# Editing a nanobody against a peptidase S24/S26A/S26B/S26C domain-containing protein

The target is a peptidase S24/S26A/S26B/S26C domain-containing protein from the Bacteroidota/Chlorobiota group.

Target sequence: MEKVNKTRLSGNLKKKETGTTILPLKPDLQKNNADLNNLIRYKPDNSFLIRVSGDSMINAGISSGDIVLVNKSAKAEDGDIIMASVNDNLVIKRLKQCNGSCIMLMPENNDYENIKIHSEDKFEICGVVTTVIKMF

Starting nanobody, numbered sequentially rather than by an antibody scheme: EVQLLESGGGLVQPGGSLRLSCAASGRESHFALMAWFRQAPGKERELVSEIWFNSGTRYADSVKGRFTISRDNSKNTLYLQMNSLKPEDTAVYYCNARSFDSGSSQKYWGQGTLVTVSS

Predicted starting complex, target first:
Amino acid sequence: MEKVNKTRLSGNLKKKETGTTILPLKPDLQKNNADLNNLIRYKPDNSFLIRVSGDSMINAGISSGDIVLVNKSAKAEDGDIIMASVNDNLVIKRLKQCNGSCIMLMPENNDYENIKIHSEDKFEICGVVTTVIKMF
Amino acid sequence: EVQLLESGGGLVQPGGSLRLSCAASGRESHFALMAWFRQAPGKERELVSEIWFNSGTRYADSVKGRFTISRDNSKNTLYLQMNSLKPEDTAVYYCNARSFDSGSSQKYWGQGTLVTVSS
Repeated sequence: MEKVNKTRLSGNLKKKETGTTILPLKPDLQKNNADLNNLIRYKPDNSFLIRVSGDSMINAGISSGDIVLVNKSAKAEDGDIIMASVNDNLVIKRLKQCNGSCIMLMPENNDYENIKIHSEDKFEICGVVTTVIKMF
Repeated sequence: EVQLLESGGGLVQPGGSLRLSCAASGRESHFALMAWFRQAPGKERELVSEIWFNSGTRYADSVKGRFTISRDNSKNTLYLQMNSLKPEDTAVYYCNARSFDSGSSQKYWGQGTLVTVSS
């Protein structure tokens, strides 16, 4: 068969006719308890929903007005998107732990500055952001 | 459950040196961030120095070049070497330790140790 025809691959493989590929959900999600709470792993005793205001995370796909699911029981790790309180201000940022030499809260928007955490700061990690819900 | 025990305070002449220690005990064996704070009479508590688990440090401008923070992670102990002491360094010095876990931010304080710099 011509699965490795190089002329066909070089000609049109890099162009997408529609820009979208549609894939069905896995059968186990359709058969059993395929409800929204199960899909997003929502459990009220370890998670909560909040609405985002602002655009500091726009390049991570989080826009103003989006809803995020926050897991308050998960251990935050380097590179996670987290909800945190910094000096009584709630923020959603990417966590950078600097291999144990710092904690920085990183926006995903070049118009915003990084936040370094210091000993005098009132700082708490409220949870790990695991899901973004966009409503149209 | 976690206790921070400071030692090494005392009376010293201007230009002298002291070394403070803070031993951490209890269940928490790993603090991401440890610090020394001080409070002089009639003033608010202020940061003196902080140190991250892997040696990131920061100093207040008033002590930079005179004080050195260090930690021994195997002993869970924080140190402050204070050189060239001045009367304005007189304060109660507090050890602070913090862990950062999701859903919980644990912040611990010692009882303080008095440093008096006086002729």

All structures and binding changes here are computed predictions, not laboratory measurements.

## CDR1 and its neighbouring loops

Mutant 1 carries M34I and F100Y. With these in place, the binder is predicted to bind far more loosely than the starting design, which remains the reference (the best design so far). In the reference, CDR3 residue F100 rests on the target's hydrophobic I103 and F123, while M34 in CDR1 makes no consistent contact. The added hydroxyl may suit that patch poorly, or I34 may disturb the fold, but the mutant yields no reliable complex to inspect.

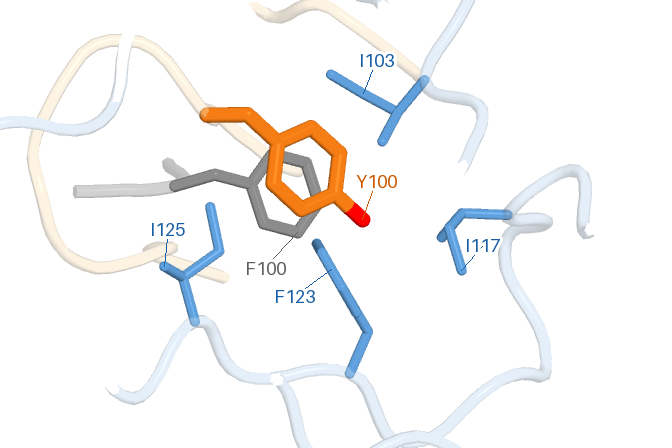
F100Y beside target I103, I117, F123 and I125, with the old side chain gray, the new one orange and target residues blue. Here and below, any dashes link polar atoms that lie close in one sampled model; the text counts only contacts that most of the models share.

Mutant 2 combines L33Q and N54D, and our model estimates that they diminish binding. Binder L33 lies against target S119; glutamine keeps that contact, meets target H118 and hydrogen-bonds to the backbone of target I117. In CDR2, D54 rests on target S101 but lacks the hydrogen bonds N54 makes along target N99 to S101. That loss may outweigh the gains, and neither edit is kept.

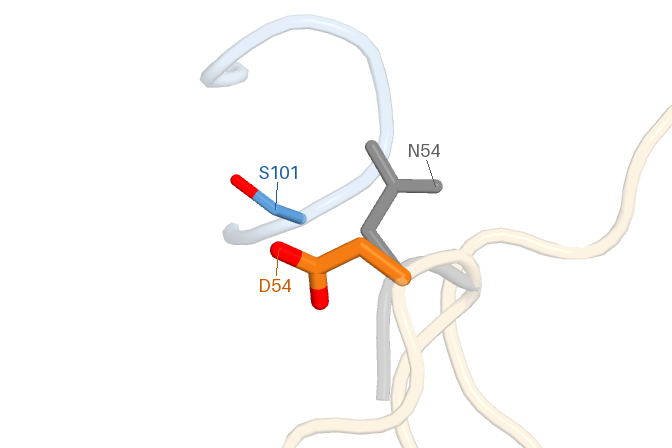
N54D beside target S101, with the old binder laid onto the new pose.

Mutant 3, bearing L33I and F53Q, is predicted to underperform the reference by a wide margin. The model cannot place it with confidence. In the reference, L33 touches target S119 and F53 bonds to target G100, backbone to backbone. Glutamine could make the same bond in principle, so the old contacts do not explain the drop.

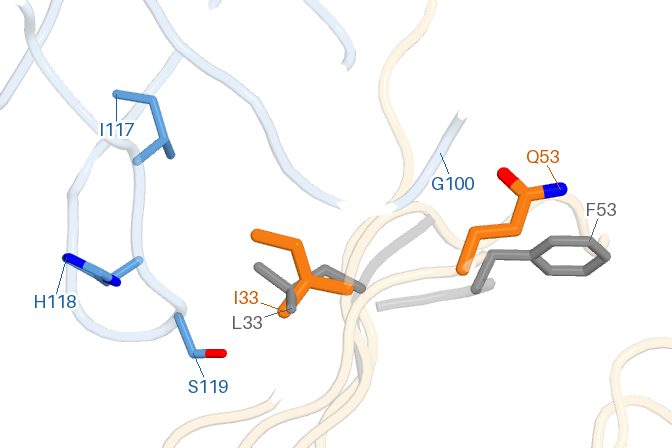
L33I and F53Q with target G100, I117, H118 and S119.

## CDR2 and CDR3 along the target's loops

Mutant 4 introduces W52F and N54G, and with them the binder is predicted to bind more tightly. F52 covers target S101, C102 and I103, as tryptophan does. G54 keeps the backbone bond to target G100 while giving up the bonds to N99 and S101. Elsewhere, binder L33 reaches target I103 and binder F100 reaches target I125. A smaller ring and a more flexible backbone may let the binder settle closer, though their effects cannot be separated. This mutant becomes the reference.

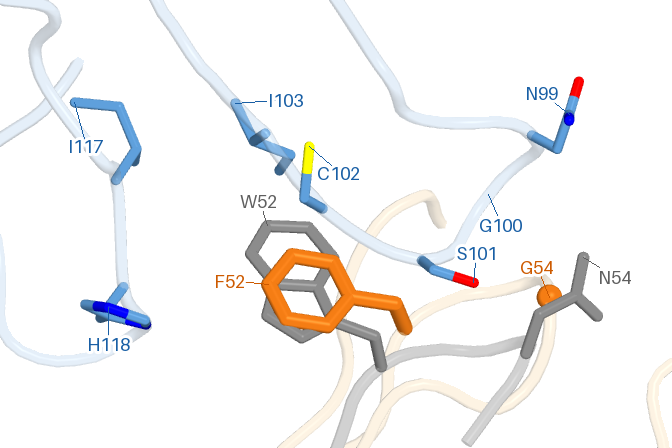
W52F and N54G beside target N99, G100, S101, C102 and I103.

Mutant 5 pairs L33I with D101G, which our model estimates to diminish binding sharply. Binder L33 spans target I103, H118 and S119, whereas isoleucine, which branches closer to the backbone, retains only H118. Glycine removes the salt bridge between binder D101 and target K75. Either loss could matter, and the reference stands.

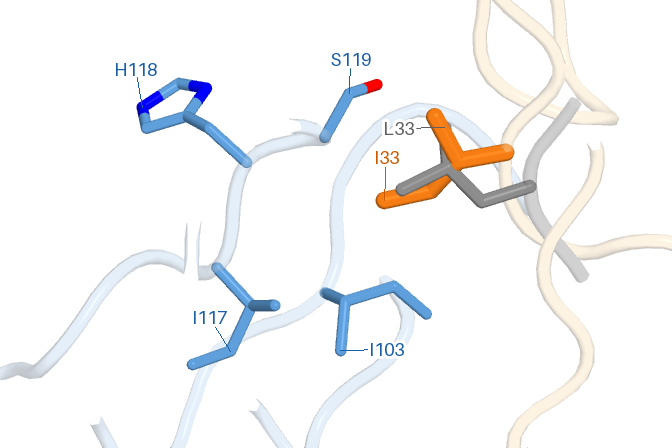
L33I among target I103, I117, H118 and S119.

Mutant 6, bearing F52R and D101Y, is predicted to fall far short of the reference. No dependable complex emerges. Arginine puts a charge where F52 lies against target S101 to I103, and tyrosine removes the charge that pairs with target K75. Both are plausible causes.

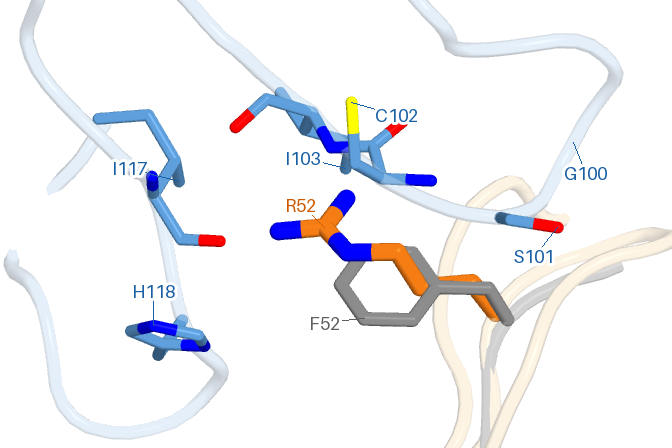
F52R laid onto the earlier design's pose, near target S101, C102, I103 and H118.

Mutant 7 carries R58N, F100W and S102R. Once these are made, the binder is expected to bind more loosely. Binder R58 hydrogen-bonds to target H118 and forms a salt bridge with target E120, but the shorter, neutral asparagine only grazes H118. R102 loses serine's bond to the backbone of target S73. W100 still covers target I103, F123 and I125, though no longer Q97, so the lost polar contacts are a reasonable suspect.

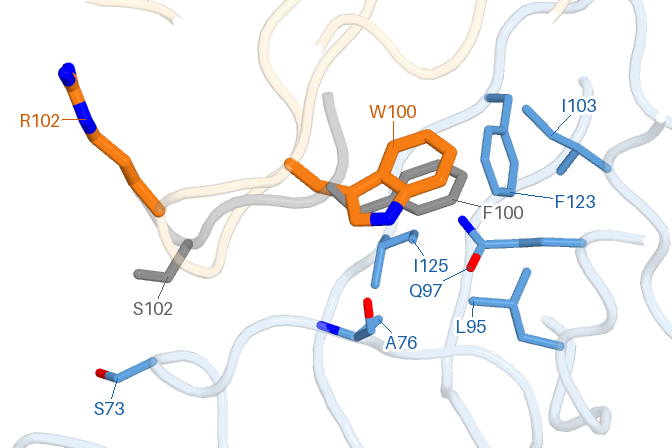
F100W and S102R with target S73, Q97, I103, F123 and I125.

Mutant 8 combines D101W and S102H, and our model estimates that they weaken binding. The salt bridge to target K75 and the bond to target S73 give way to glancing contacts, W101 with target K75 and A76, and H102 with K75. Large rings appear to be poor substitutes for these small polar groups. Mutant 4 remains the reference.

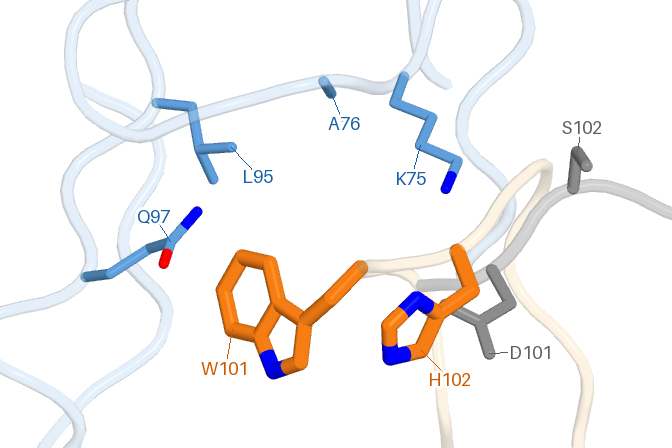
D101W and S102H near target K75 and A76, with the old binder laid onto the new pose.

Mutant 9, bearing F53V and R98H, is predicted to outperform the reference. Binder F53 only brushes target G100 in that reference, while V53 sits against it and forms a backbone hydrogen bond. H98 keeps arginine's packing and hydrogen bond with target F123 but drops the bond to D121. Binder G54 and S102 gain bonds to target S101 and A74, respectively, although binder L33 leaves target I103. Better seating of CDR2 may contribute, but neither edit is tested alone. Both enter the reference.

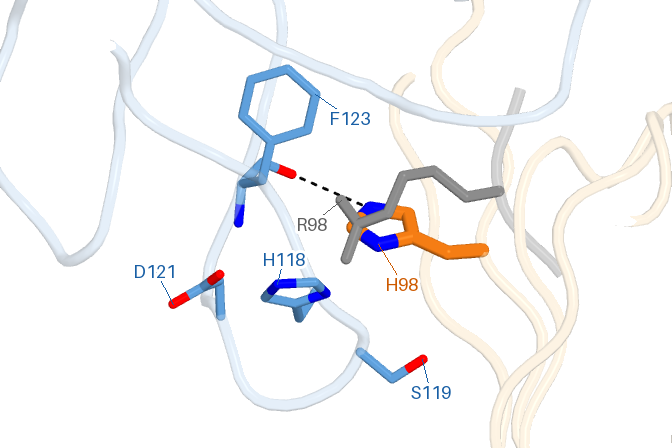
R98H beside target H118, S119, D121 and F123.

Mutant 10 adds F31P, G56E and G103V, and with these the binder is predicted to hold the target more tightly. Binder position 31 has no lasting contact before or after. The glycines scarcely reach the target, whereas E56 leans on target S101 and V103 on target K72, so the side chains may fill unused space. Binder D101 gains a steady salt bridge to target K75 and binder Q106 meets target E124, while hydrogen bonds from binder G54, S102 and S105 lapse. This mutant becomes the reference.

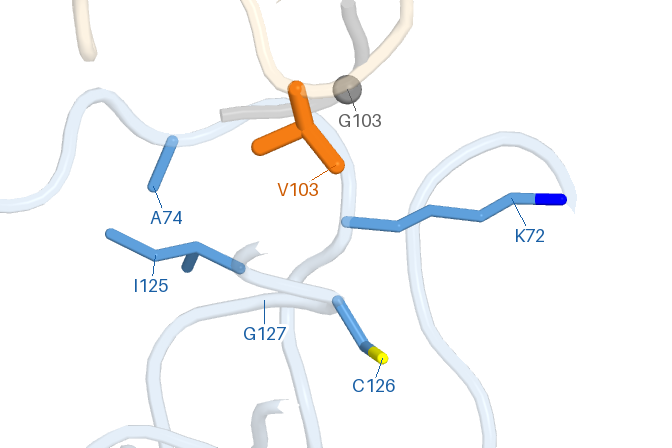
G103V with target K72, A74, I125, C126 and G127.

Mutant 11 pairs V53N with R58S, which our model estimates to reduce binding greatly. Its placement on the target is uncertain. Serine cannot reproduce arginine's reach to target H118 or its charge pairing with E120, echoing mutant 7. Asparagine may also unsettle the close fit of V53 against target G100.

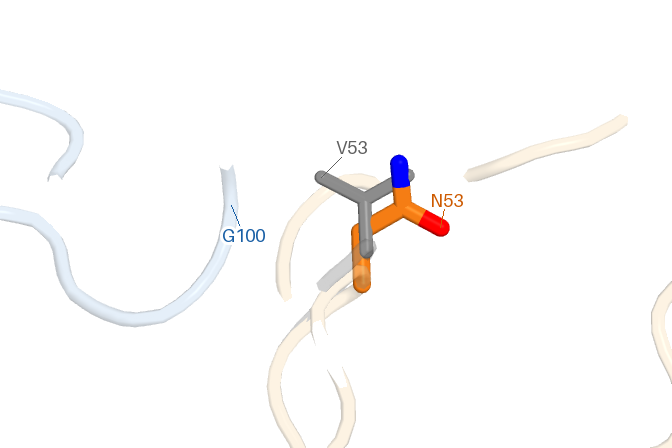
V53N beside target G100.

## CDR3 and the target strand around F123

Mutant 12, bearing N96S and V103F, is predicted to underperform the reference. Binder position 96 loses a faint contact with target S119, and F103 lies on target S73 instead of K72. Binder Q106 also loses its packing and hydrogen bond with target I125, suggesting that the bulky ring may displace CDR3 from the strand.

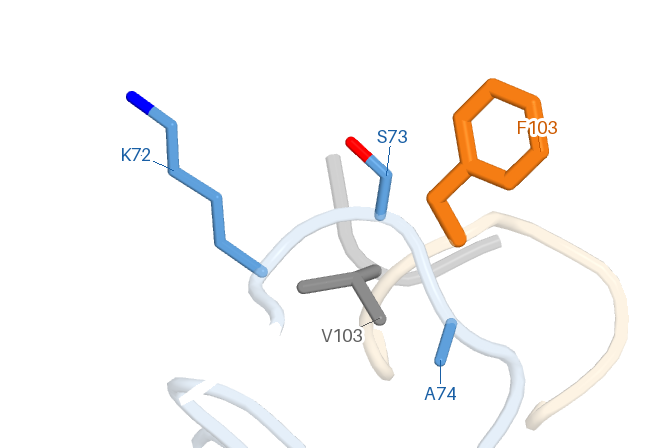
V103F near target K72, S73 and A74, with the old binder laid onto the new pose.

Mutant 13 carries M34F, F100I and K107F. With these in place, the modelled binding is looser. I100 touches target Q97 and I125 but misses I103 and F123, which the phenyl ring covers. F107 cannot donate lysine's hydrogen bond to the backbone of target D121. Binder position 34 hardly meets the target in either form, so the CDR3 losses offer the more direct explanation.

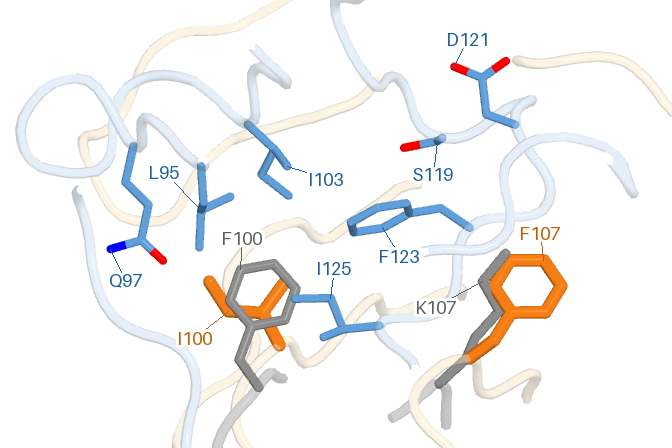
F100I and K107F with target Q97, I103, D121, F123 and I125.

Mutant 14 combines E56Q, F100D and Q106M, and our model estimates a large loss of binding. Q56 stays against target S101. D100 hydrogen-bonds to target Q97 but abandons I103, F123 and I125, a hydrophobic patch where a charge would be costly to bury. M106 loses glutamine's hold on target E124 and I125, and the salt bridge to target K75 disappears. Much of the CDR3 interface seems to come apart, and mutant 10 remains the reference.

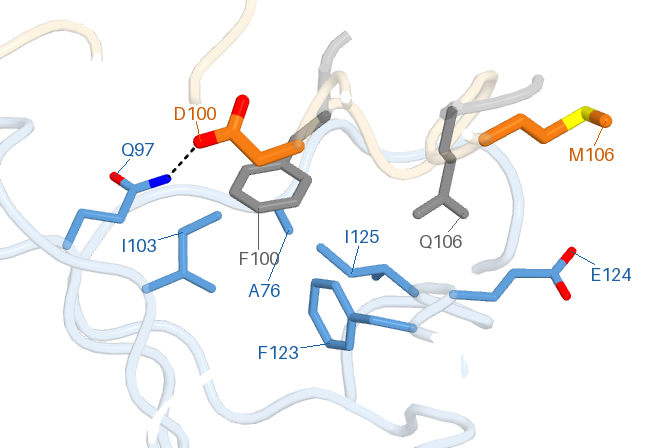
F100D and Q106M with target Q97, I103, F123, E124 and I125.

## CDR2 around target S101

Mutant 15, bearing S29L and E56R, is predicted to perform about like the reference and is not carried forward. Binder position 29 makes no stable contact either way. R56 rests on target S101, as glutamate does, and adds a bond to its backbone. The tolerated reversal suggests that charge matters little here.

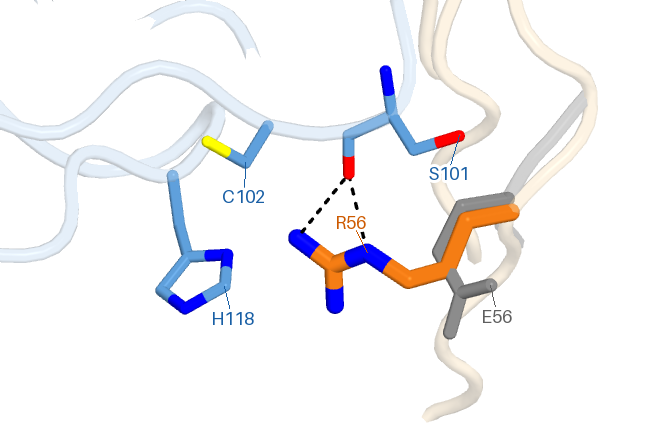
E56R beside target S101, C102 and H118.

Mutant 16 introduces F52S and N96L, after which the binder is predicted to bind far more loosely. Where F52 spans target S101 to I103, serine only skims S101. Binder position 96 stays marginal, near target S119. The binder shifts: L33 leaves target I103 and S119, and V53 loses its bond to target G100. New contacts, including a salt bridge from binder E56 to target K116, do not compensate. The missing ring probably helps position CDR2.

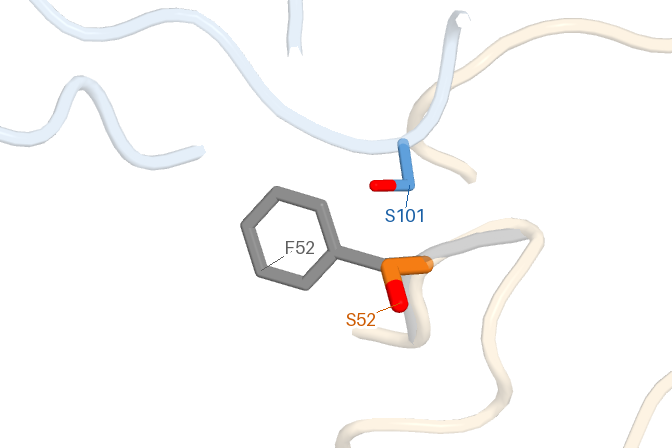
F52S beside target S101, with the old binder laid onto the new pose.

## The whole interface

The best design overall is mutant 10, which carries F31P, W52F, F53V, N54G, G56E, R98H and G103V. It is predicted to bind far better than the start, and its interface is modelled with confidence.

Final sequence: EVQLLESGGGLVQPGGSLRLSCAASGRESHPALMAWFRQAPGKERELVSEIFVGSETRYADSVKGRFTISRDNSKNTLYLQMNSLKPEDTAVYYCNAHSFDSVSSQKYWGQGTLVTVSS

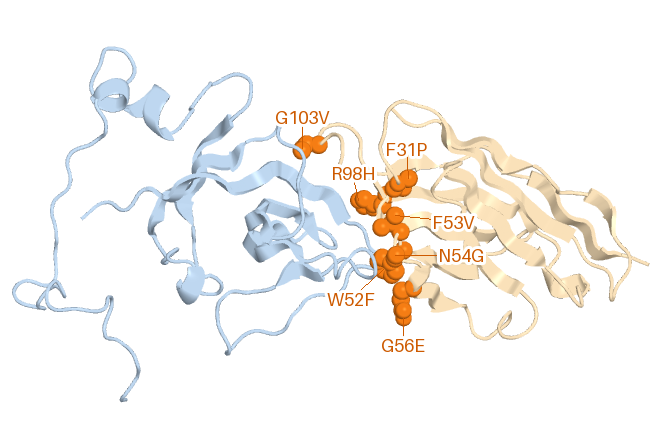
The final complex, with the target pale blue, the binder pale orange and side chains that differ from the start as orange spheres.

The predictions favor a hydrophobic centre around target I103, with binder F52 against target S101 to I103, F100 across target I103, F123 and I125, and L33 reaching target I103, H118 and S119. Compact V53 and G54 accompany backbone bonding to target G100, and a modest hydrophobic side chain at binder position 103 suits target K72. Binder position 56 accepts a long side chain of either charge.

Around that centre, they favor keeping polar partners: binder R58 with target H118 and E120, D101 with target K75, and Q106 and K107 with the target backbone at I125 and D121. Binder F37 and E50 also meet target S119, but are never varied.

They disfavor small or charged replacements for binder F52 and F100, isoleucine at binder position 33, short neutral residues at 58, and bulky rings at 101 to 103. Because every mutant combines edits, these preferences for individual positions remain inferences.